Student: The target is a phosphoesterase from Enterococcus: MKALIVSDSHGATEELQLLRQRYEGIVDVMLHCGDSELPEDHPALQGFQVVNGNRDLYGSTFQEEYLNEIKGTTIYMVHGHWHGIKYSFKKVANRAKELNATIVCFGHSHVREASMVDQVLCINPGSFRFPKRYLEKSYVILTCDEHTNIVRFYDEKHKEINKFEISK

The starting nanobody, numbered sequentially along its chain, is: QVQLVESGGGLVQAGGSLRLSCVVSGSTLNALSSGWYRQAPGKQRELVAAITSSGGTLYVDSVKGRFTISKDNAKKTVYLQMNSLKPEDTADYFCNLAFRSGGLEVVWGQGTQVTVSS

The predicted pose of the binder on its target:
């Protein structure tokens, strides 16, 4: 399973559309962890599964939580603004676990990170527009096979910044 | 209303086997996954095994090769076959069901006690 994960694009419309075009048809799923600040039917969001963020427009129809099984991997996604993710990942990891997911993706903090919390792989792709703590705007390509989960962070020029490899 | 009832717990000698059952009542048209969890006294509830609607399975390392999760959709039942039981497996065992009903919903059973004596 291969997933594109991006978050907190805050109206970076052309950049998001180019990212979609780059990975459309290459990955199994495209995930946006919220705060796109775009309407649901915007062309830049085509093909993305999108969750509602705290900066998204009032009355938007984005789902609050996403859950799906893709090629044997169950992924949970939420923006994280109700989950204290700036303090701890325990709350989002617990929700993912009770939904029987092994991976949770979220955003909100604009700080890219991958870590294991309570047997759940927690992924924040960082912000595609306004990164915090680090200089690079970023997104993730997640690769999951039978034995390994690999989280690769890329900058906006598609250069690999960092990699986290975790045995299943 | 979706409800879960566990059964099959009890007292067993180390090295023995038990089969837990979780019977689902009510509508499960949008079921996504089910899991078995356990909670020992004074500890937090932990995942043991999970099964998705497509039949994909997940096990924690401490039970791999000893426990098997399965389901029977016709009987609306999720099973946990526990072999080679150890005193460390002593806990209350709970099943859950994750399903879609407007949003993502999770329901839990009341649990069944498993006690493994040396």

Tutor: All structures and binding effects here are predictions, so experiments might show something different.

Student: What does G102R do? The binder's Gly102, in CDR3, has no stable contact with the target.

Tutor: Predicted binding is improved, and this mutant becomes the parent sequence. Arg102 finds no lasting partner either. Elsewhere, the backbones of binder Arg45 and Leu47 gain hydrogen bonds to target Lys97 and Gln119, respectively, and binder Trp108 settles against target Glu98, so the benefit may be indirect.

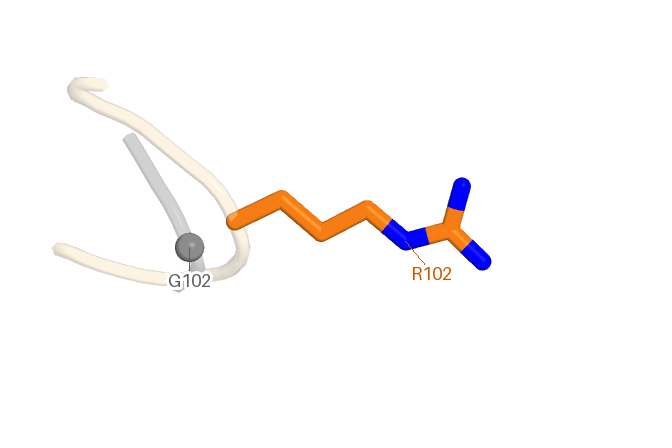
G102R, with the old residue gray and the new one orange; target residues, blue in close-ups, are too distant to appear here. These views use one predicted model apiece and draw its polar contacts as dashes; the text follows the consensus of the predictions, so the two can differ.

Student: In CDR2, Ser54 hydrogen-bonds to target Glu69. How does S54G fare?

Tutor: It reduces predicted binding. Gly54 only grazes Glu69, probably because it has no hydroxyl to offer the carboxylate.

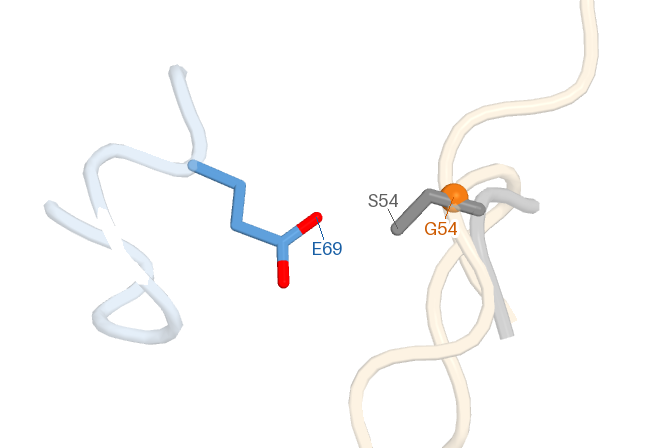
S54G beside target Glu69.

Student: And A50S? Ala50 in CDR2 rests against target Asn100.

Tutor: Predicted binding is greatly reduced, and the binder has no reliable placement. One possibility is that a hydroxyl here gives up its water without finding a good partner.

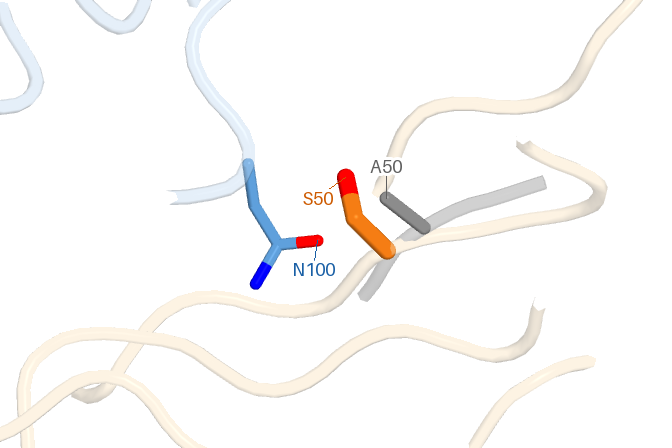
A50S beside target Asn100.

Student: Asn96 in CDR3 hydrogen-bonds to the target's Asn100 and Glu98 backbone. What happens with N96S?

Tutor: This mutant shows sharply reduced predicted binding. Its pose is uncertain, but serine is probably too short to bridge both partners as the amide does.

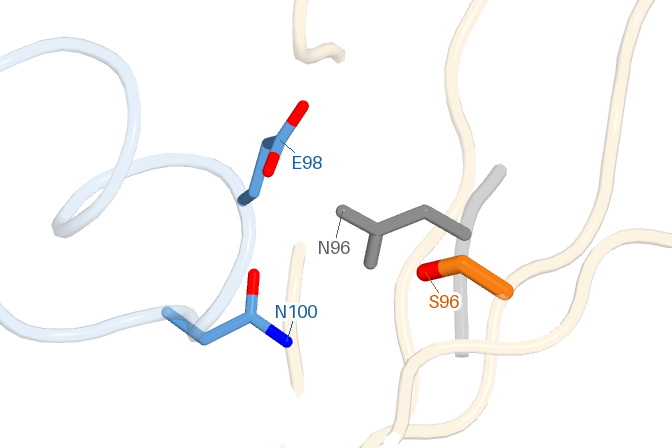
N96S with target Glu98 and Asn100.

Student: What about S33T in CDR1, where Ser33 touches and hydrogen-bonds to target Asn100?

Tutor: Predicted binding is essentially unchanged, so the parent sequence keeps serine. Thr33 preserves the hydroxyl and both contacts, and adds a hydrogen bond to the target's Leu99 backbone, while binder Leu32 meets target Leu67. However, binder Tyr37 stops packing against target Lys97, and the backbone bonds from binder Arg45 and Leu47 disappear. The gains and losses may cancel.

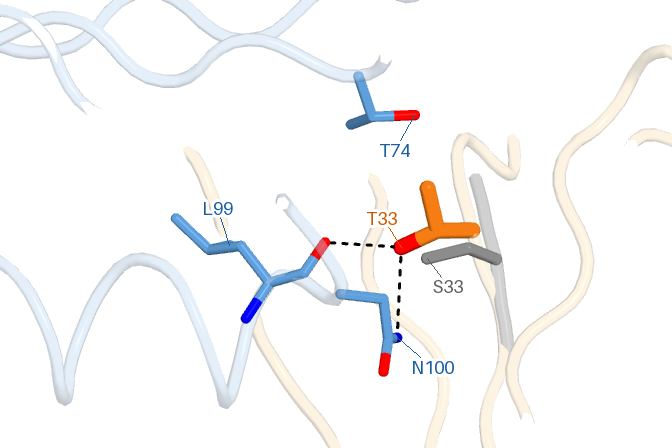
S33T with target Thr74, Leu99 and Asn100.

Student: Suppose Ser54, with its hydrogen bond to target Glu69, takes the edit S54F?

Tutor: Predicted binding is strongly reduced, with no trustworthy pose. Like glycine, phenylalanine lacks the hydroxyl, and putting a bulky nonpolar ring beside a charged group may account for the greater cost.

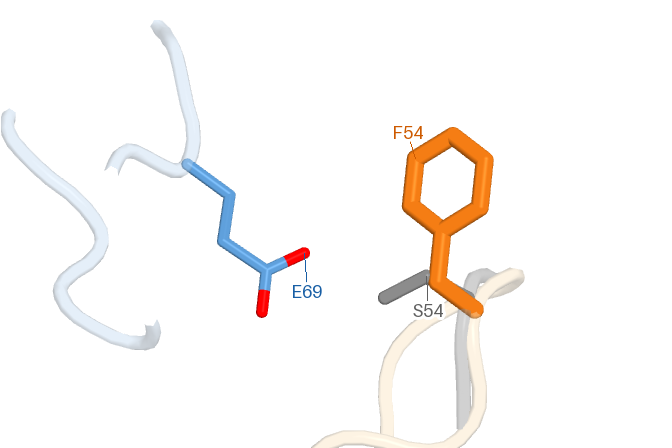
S54F laid onto the parent sequence's pose, near target Glu69.

Student: How do L32S, G35Y and V106A do together? In CDR1, Leu32 brushes target Leu67 and Gly35 brushes target Asn100, while Val106 in CDR3 lies against target Glu98 and Leu99.

Tutor: They greatly reduce predicted binding and leave the complex poorly defined. Tyrosine may crowd the target's Asn100, and the two smaller side chains may give up packing, but no single edit can be blamed.

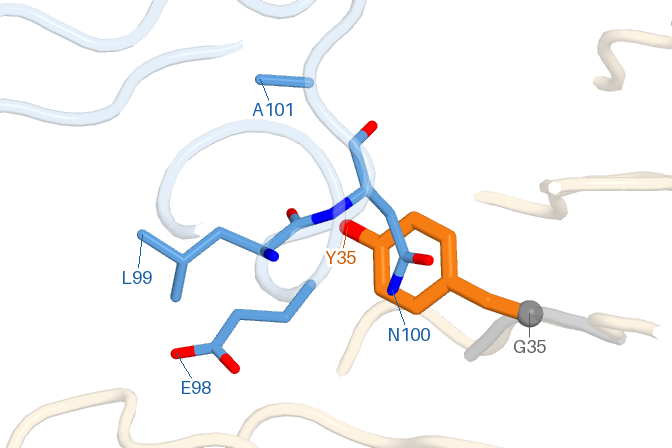
G35Y laid onto the parent sequence's pose, with target Glu98, Leu99, Asn100 and Ala101.

Student: Thr52 in CDR2 sits against target Glu69 and hydrogen-bonds to it. What does T52K give?

Tutor: Much reduced predicted binding. Yet Lys52 still touches Glu69, forms a salt bridge with it, and hydrogen-bonds to the target's Thr74 and Gly72 backbone. The binder's Tyr37, Arg45 and Leu47 lose the same contacts as in S33T, which is tolerated, so the contacts don't explain the drop. Perhaps confining and desolvating a long, charged side chain costs more than its bonds return.

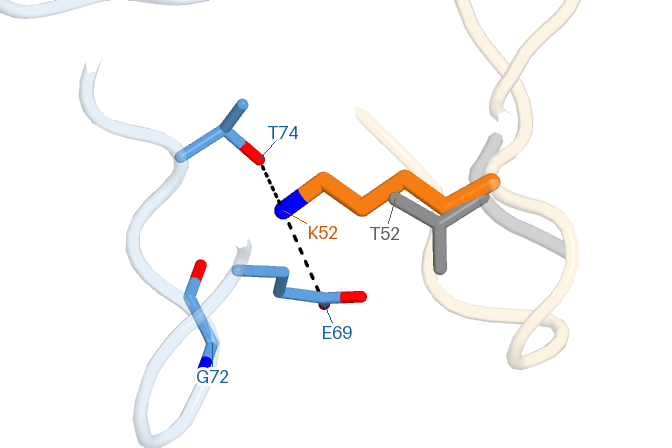
T52K with target Glu69, Gly72 and Thr74.

Student: What of T52N, N96Q and L104M? Thr52 bonds to target Glu69, and Asn96 to target Glu98 and Asn100. Leu104 in CDR3 nestles against target Glu65, Leu67 and Leu99, with its backbone hydrogen-bonded to target Arg95.

Tutor: Predicted binding is heavily reduced, and no dependable pose emerges. Each edit keeps the general chemistry but alters length or shape, which suggests that geometry matters at one or more of these positions.

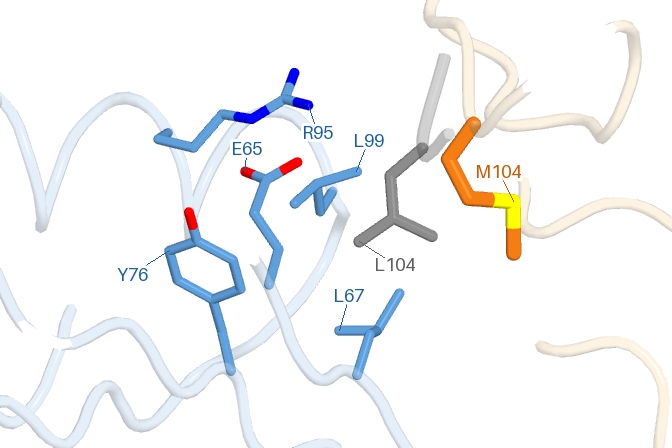
L104M laid onto the parent sequence's pose, with target Glu65, Leu67, Tyr76, Arg95 and Leu99.

Student: Within CDR3, Ala98 touches target Leu99, Arg100 skims target Leu67, and Leu104 contacts both. How about A98E, R100H and L104I?

Tutor: For this mutant, predicted binding is greatly reduced. The new contacts can't be assigned with confidence. A charged glutamate beside the target's nonpolar Leu99 is a plausible cause, though the other edits may contribute.

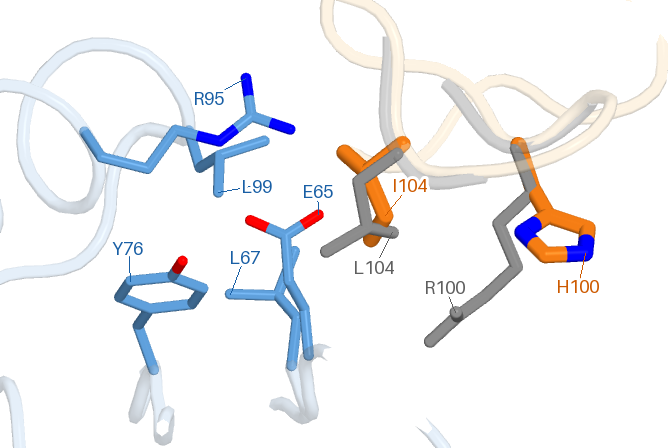
L104I and R100H laid onto the parent sequence's pose, near target Glu65, Leu67, Arg95 and Leu99.

Student: And R100L alone, given how lightly Arg100 touches target Leu67?

Tutor: That sharply reduces predicted binding. Leu100 makes no persistent contact, and the gains and losses elsewhere match those of S33T, leaving the size of the drop unexplained. Arginine might support the loop's shape or suit this exposed position better.

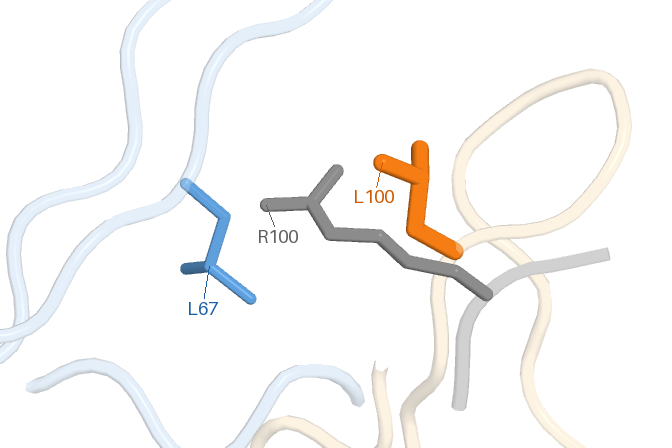
R100L beside target Leu67.

Student: What does A98V do to the spot where Ala98 meets target Leu99?

Tutor: Predicted binding is greatly improved, and A98V joins G102R in the parent sequence. Val98 has the same partner, but its two extra methyl groups probably fill the space against that leucine more completely.

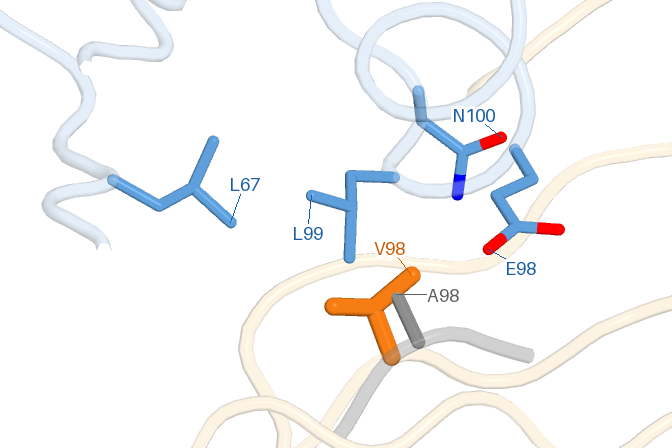
A98V with target Leu67, Glu98, Leu99 and Asn100.

Student: Ser33 bonds to target Asn100, Ser54 bonds to target Glu69, and Phe99 in CDR3 has no regular target partner. What comes of S33I, S54G and F99L?

Tutor: Predicted binding is strongly reduced, and the binder's placement is unclear. Two hydrogen-bonding hydroxyls vanish at once. S54G is already unfavorable alone, but the shares of the other edits are unknown.

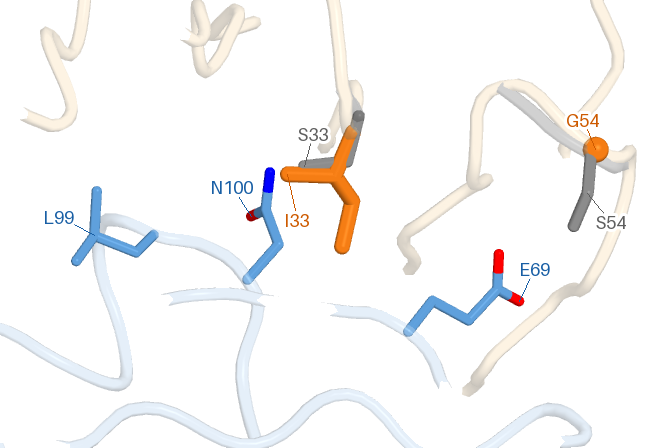
S33I and S54G laid onto the parent sequence's pose, with target Glu69, Leu99 and Asn100.

Student: Back at Ala50, against target Asn100, what is the effect of A50T?

Tutor: Predicted binding is reduced. Thr50 still touches Asn100, but binder Leu58 loses its contact with target Thr102. Since the smaller serine is also unfavorable, this position may prefer a side chain that is both compact and nonpolar.

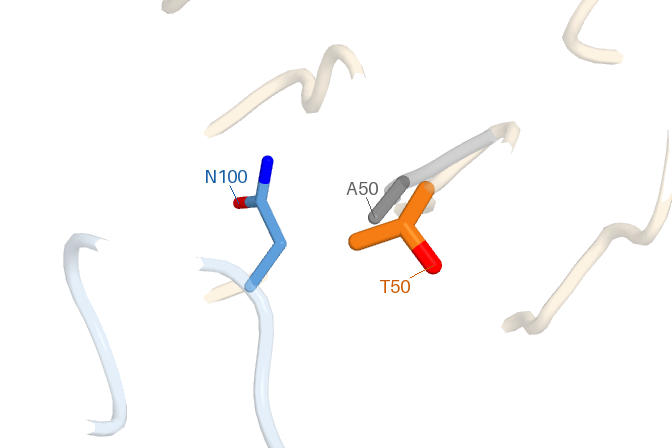
A50T beside target Asn100.

Student: How does a mutant with L32F, G56S and F99L fare? Leu32 just reaches target Leu67, Gly56 in CDR2 grazes target Glu69, and Phe99 has no stable target contact.

Tutor: Its predicted binding is improved, so all three edits enter the parent sequence. Phe32 spreads across target Leu67, Asn68, Glu69 and Thr74, and Ser56 hydrogen-bonds to Glu69. The binder's Leu99 has no lasting contact. The broad ring and added hydroxyl are likely contributors, though neither is tested alone.

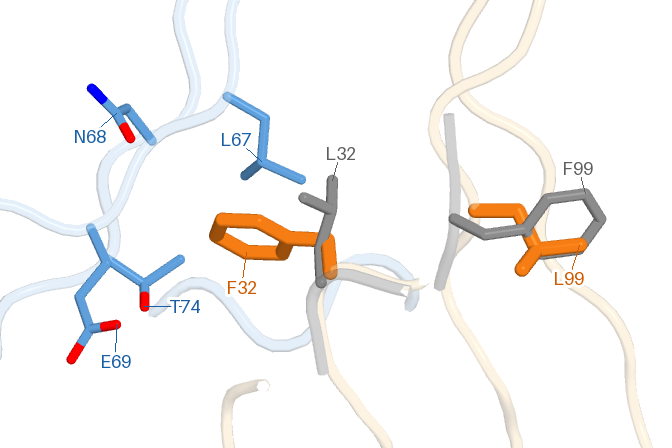
L32F and F99L, with target Leu67, Asn68, Glu69 and Thr74.

Student: Leu58 in CDR2 leans on target Thr102. What about L58Y?

Tutor: The edit greatly reduces predicted binding. Tyr58 still meets Thr102, so the contacts offer no explanation. Its larger, rigid ring may simply fit less well.

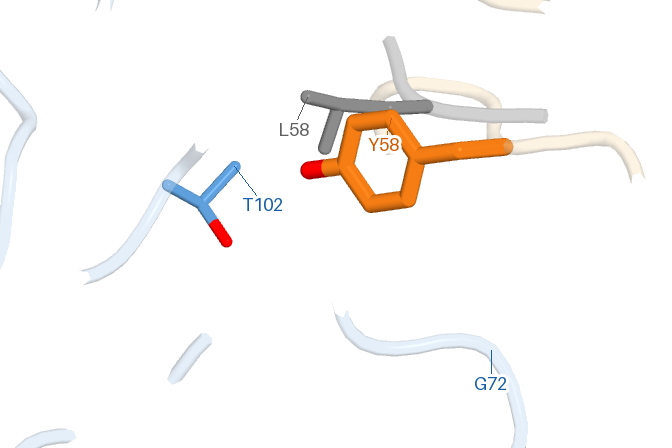
L58Y with target Gly72 and Thr102.

Student: And F32R, G35R and R100K? Phe32 covers target Leu67 through Glu69 and Thr74, Gly35 lightly touches target Asn100, and Arg100 now hydrogen-bonds to the target's Leu67 backbone.

Tutor: Predicted binding is much reduced, without a credible pose. Losing the ring, crowding position 35 and removing the guanidinium group at position 100 could each play a part.

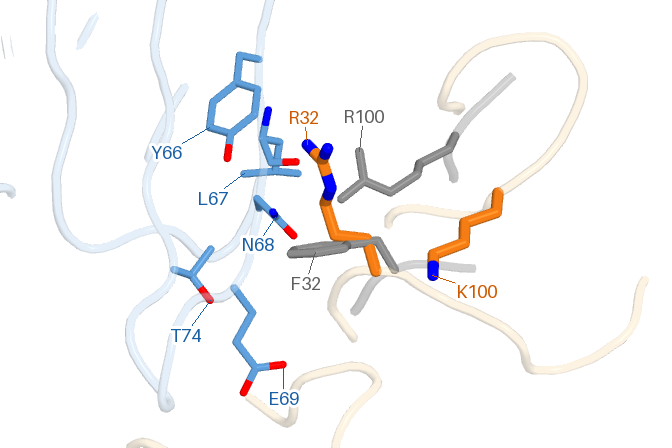
F32R and R100K laid onto the parent sequence's pose, near target Leu67, Asn68, Glu69 and Thr74.

Student: Which design is best overall?

Tutor: The one carrying L32F, G56S, A98V, F99L and G102R, with a confidently modelled interface and predicted binding greatly improved over the start: QVQLVESGGGLVQAGGSLRLSCVVSGSTLNAFSSGWYRQAPGKQRELVAAITSSGSTLYVDSVKGRFTISKDNAKKTVYLQMNSLKPEDTADYFCNLVLRSRGLEVVWGQGTQVTVSS

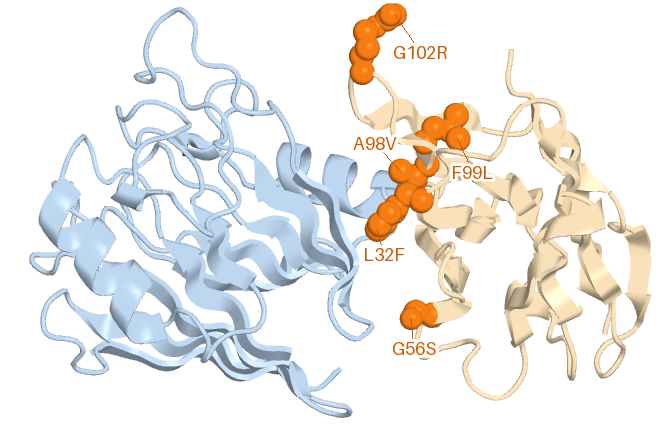
The whole final complex, with the target pale blue, the binder pale orange and the side chains that differ from the start as orange spheres.

Student: So what does this target want from a binder?

Tutor: Around target Glu69, the predictions favor short hydroxyl side chains: Thr52, Ser54 and Ser56. Around target Asn100, they favor hydrogen bonds from serine or threonine at 33, from Asn96 and from framework Tyr37, with a small, nonpolar Ala50 alongside. Asn96 and Tyr37 also bond to the backbone of the target's helix.

Nonpolar packing completes the modelled interface. Val98 and Leu104 cover target Leu99, Val106 meets target Glu98, Phe32 lies across the target's strands, and Leu58 rests on target Thr102. The binder's Arg100 and Arg102 are favored too, despite little or no direct contact.

The predictions argue against removing the hydroxyl at 54, adding one at 50, shortening Asn96, or placing lysine at 52, tyrosine at 58 or leucine at 100. Bulky residues at 35 are also suspect, though they appear only alongside other edits.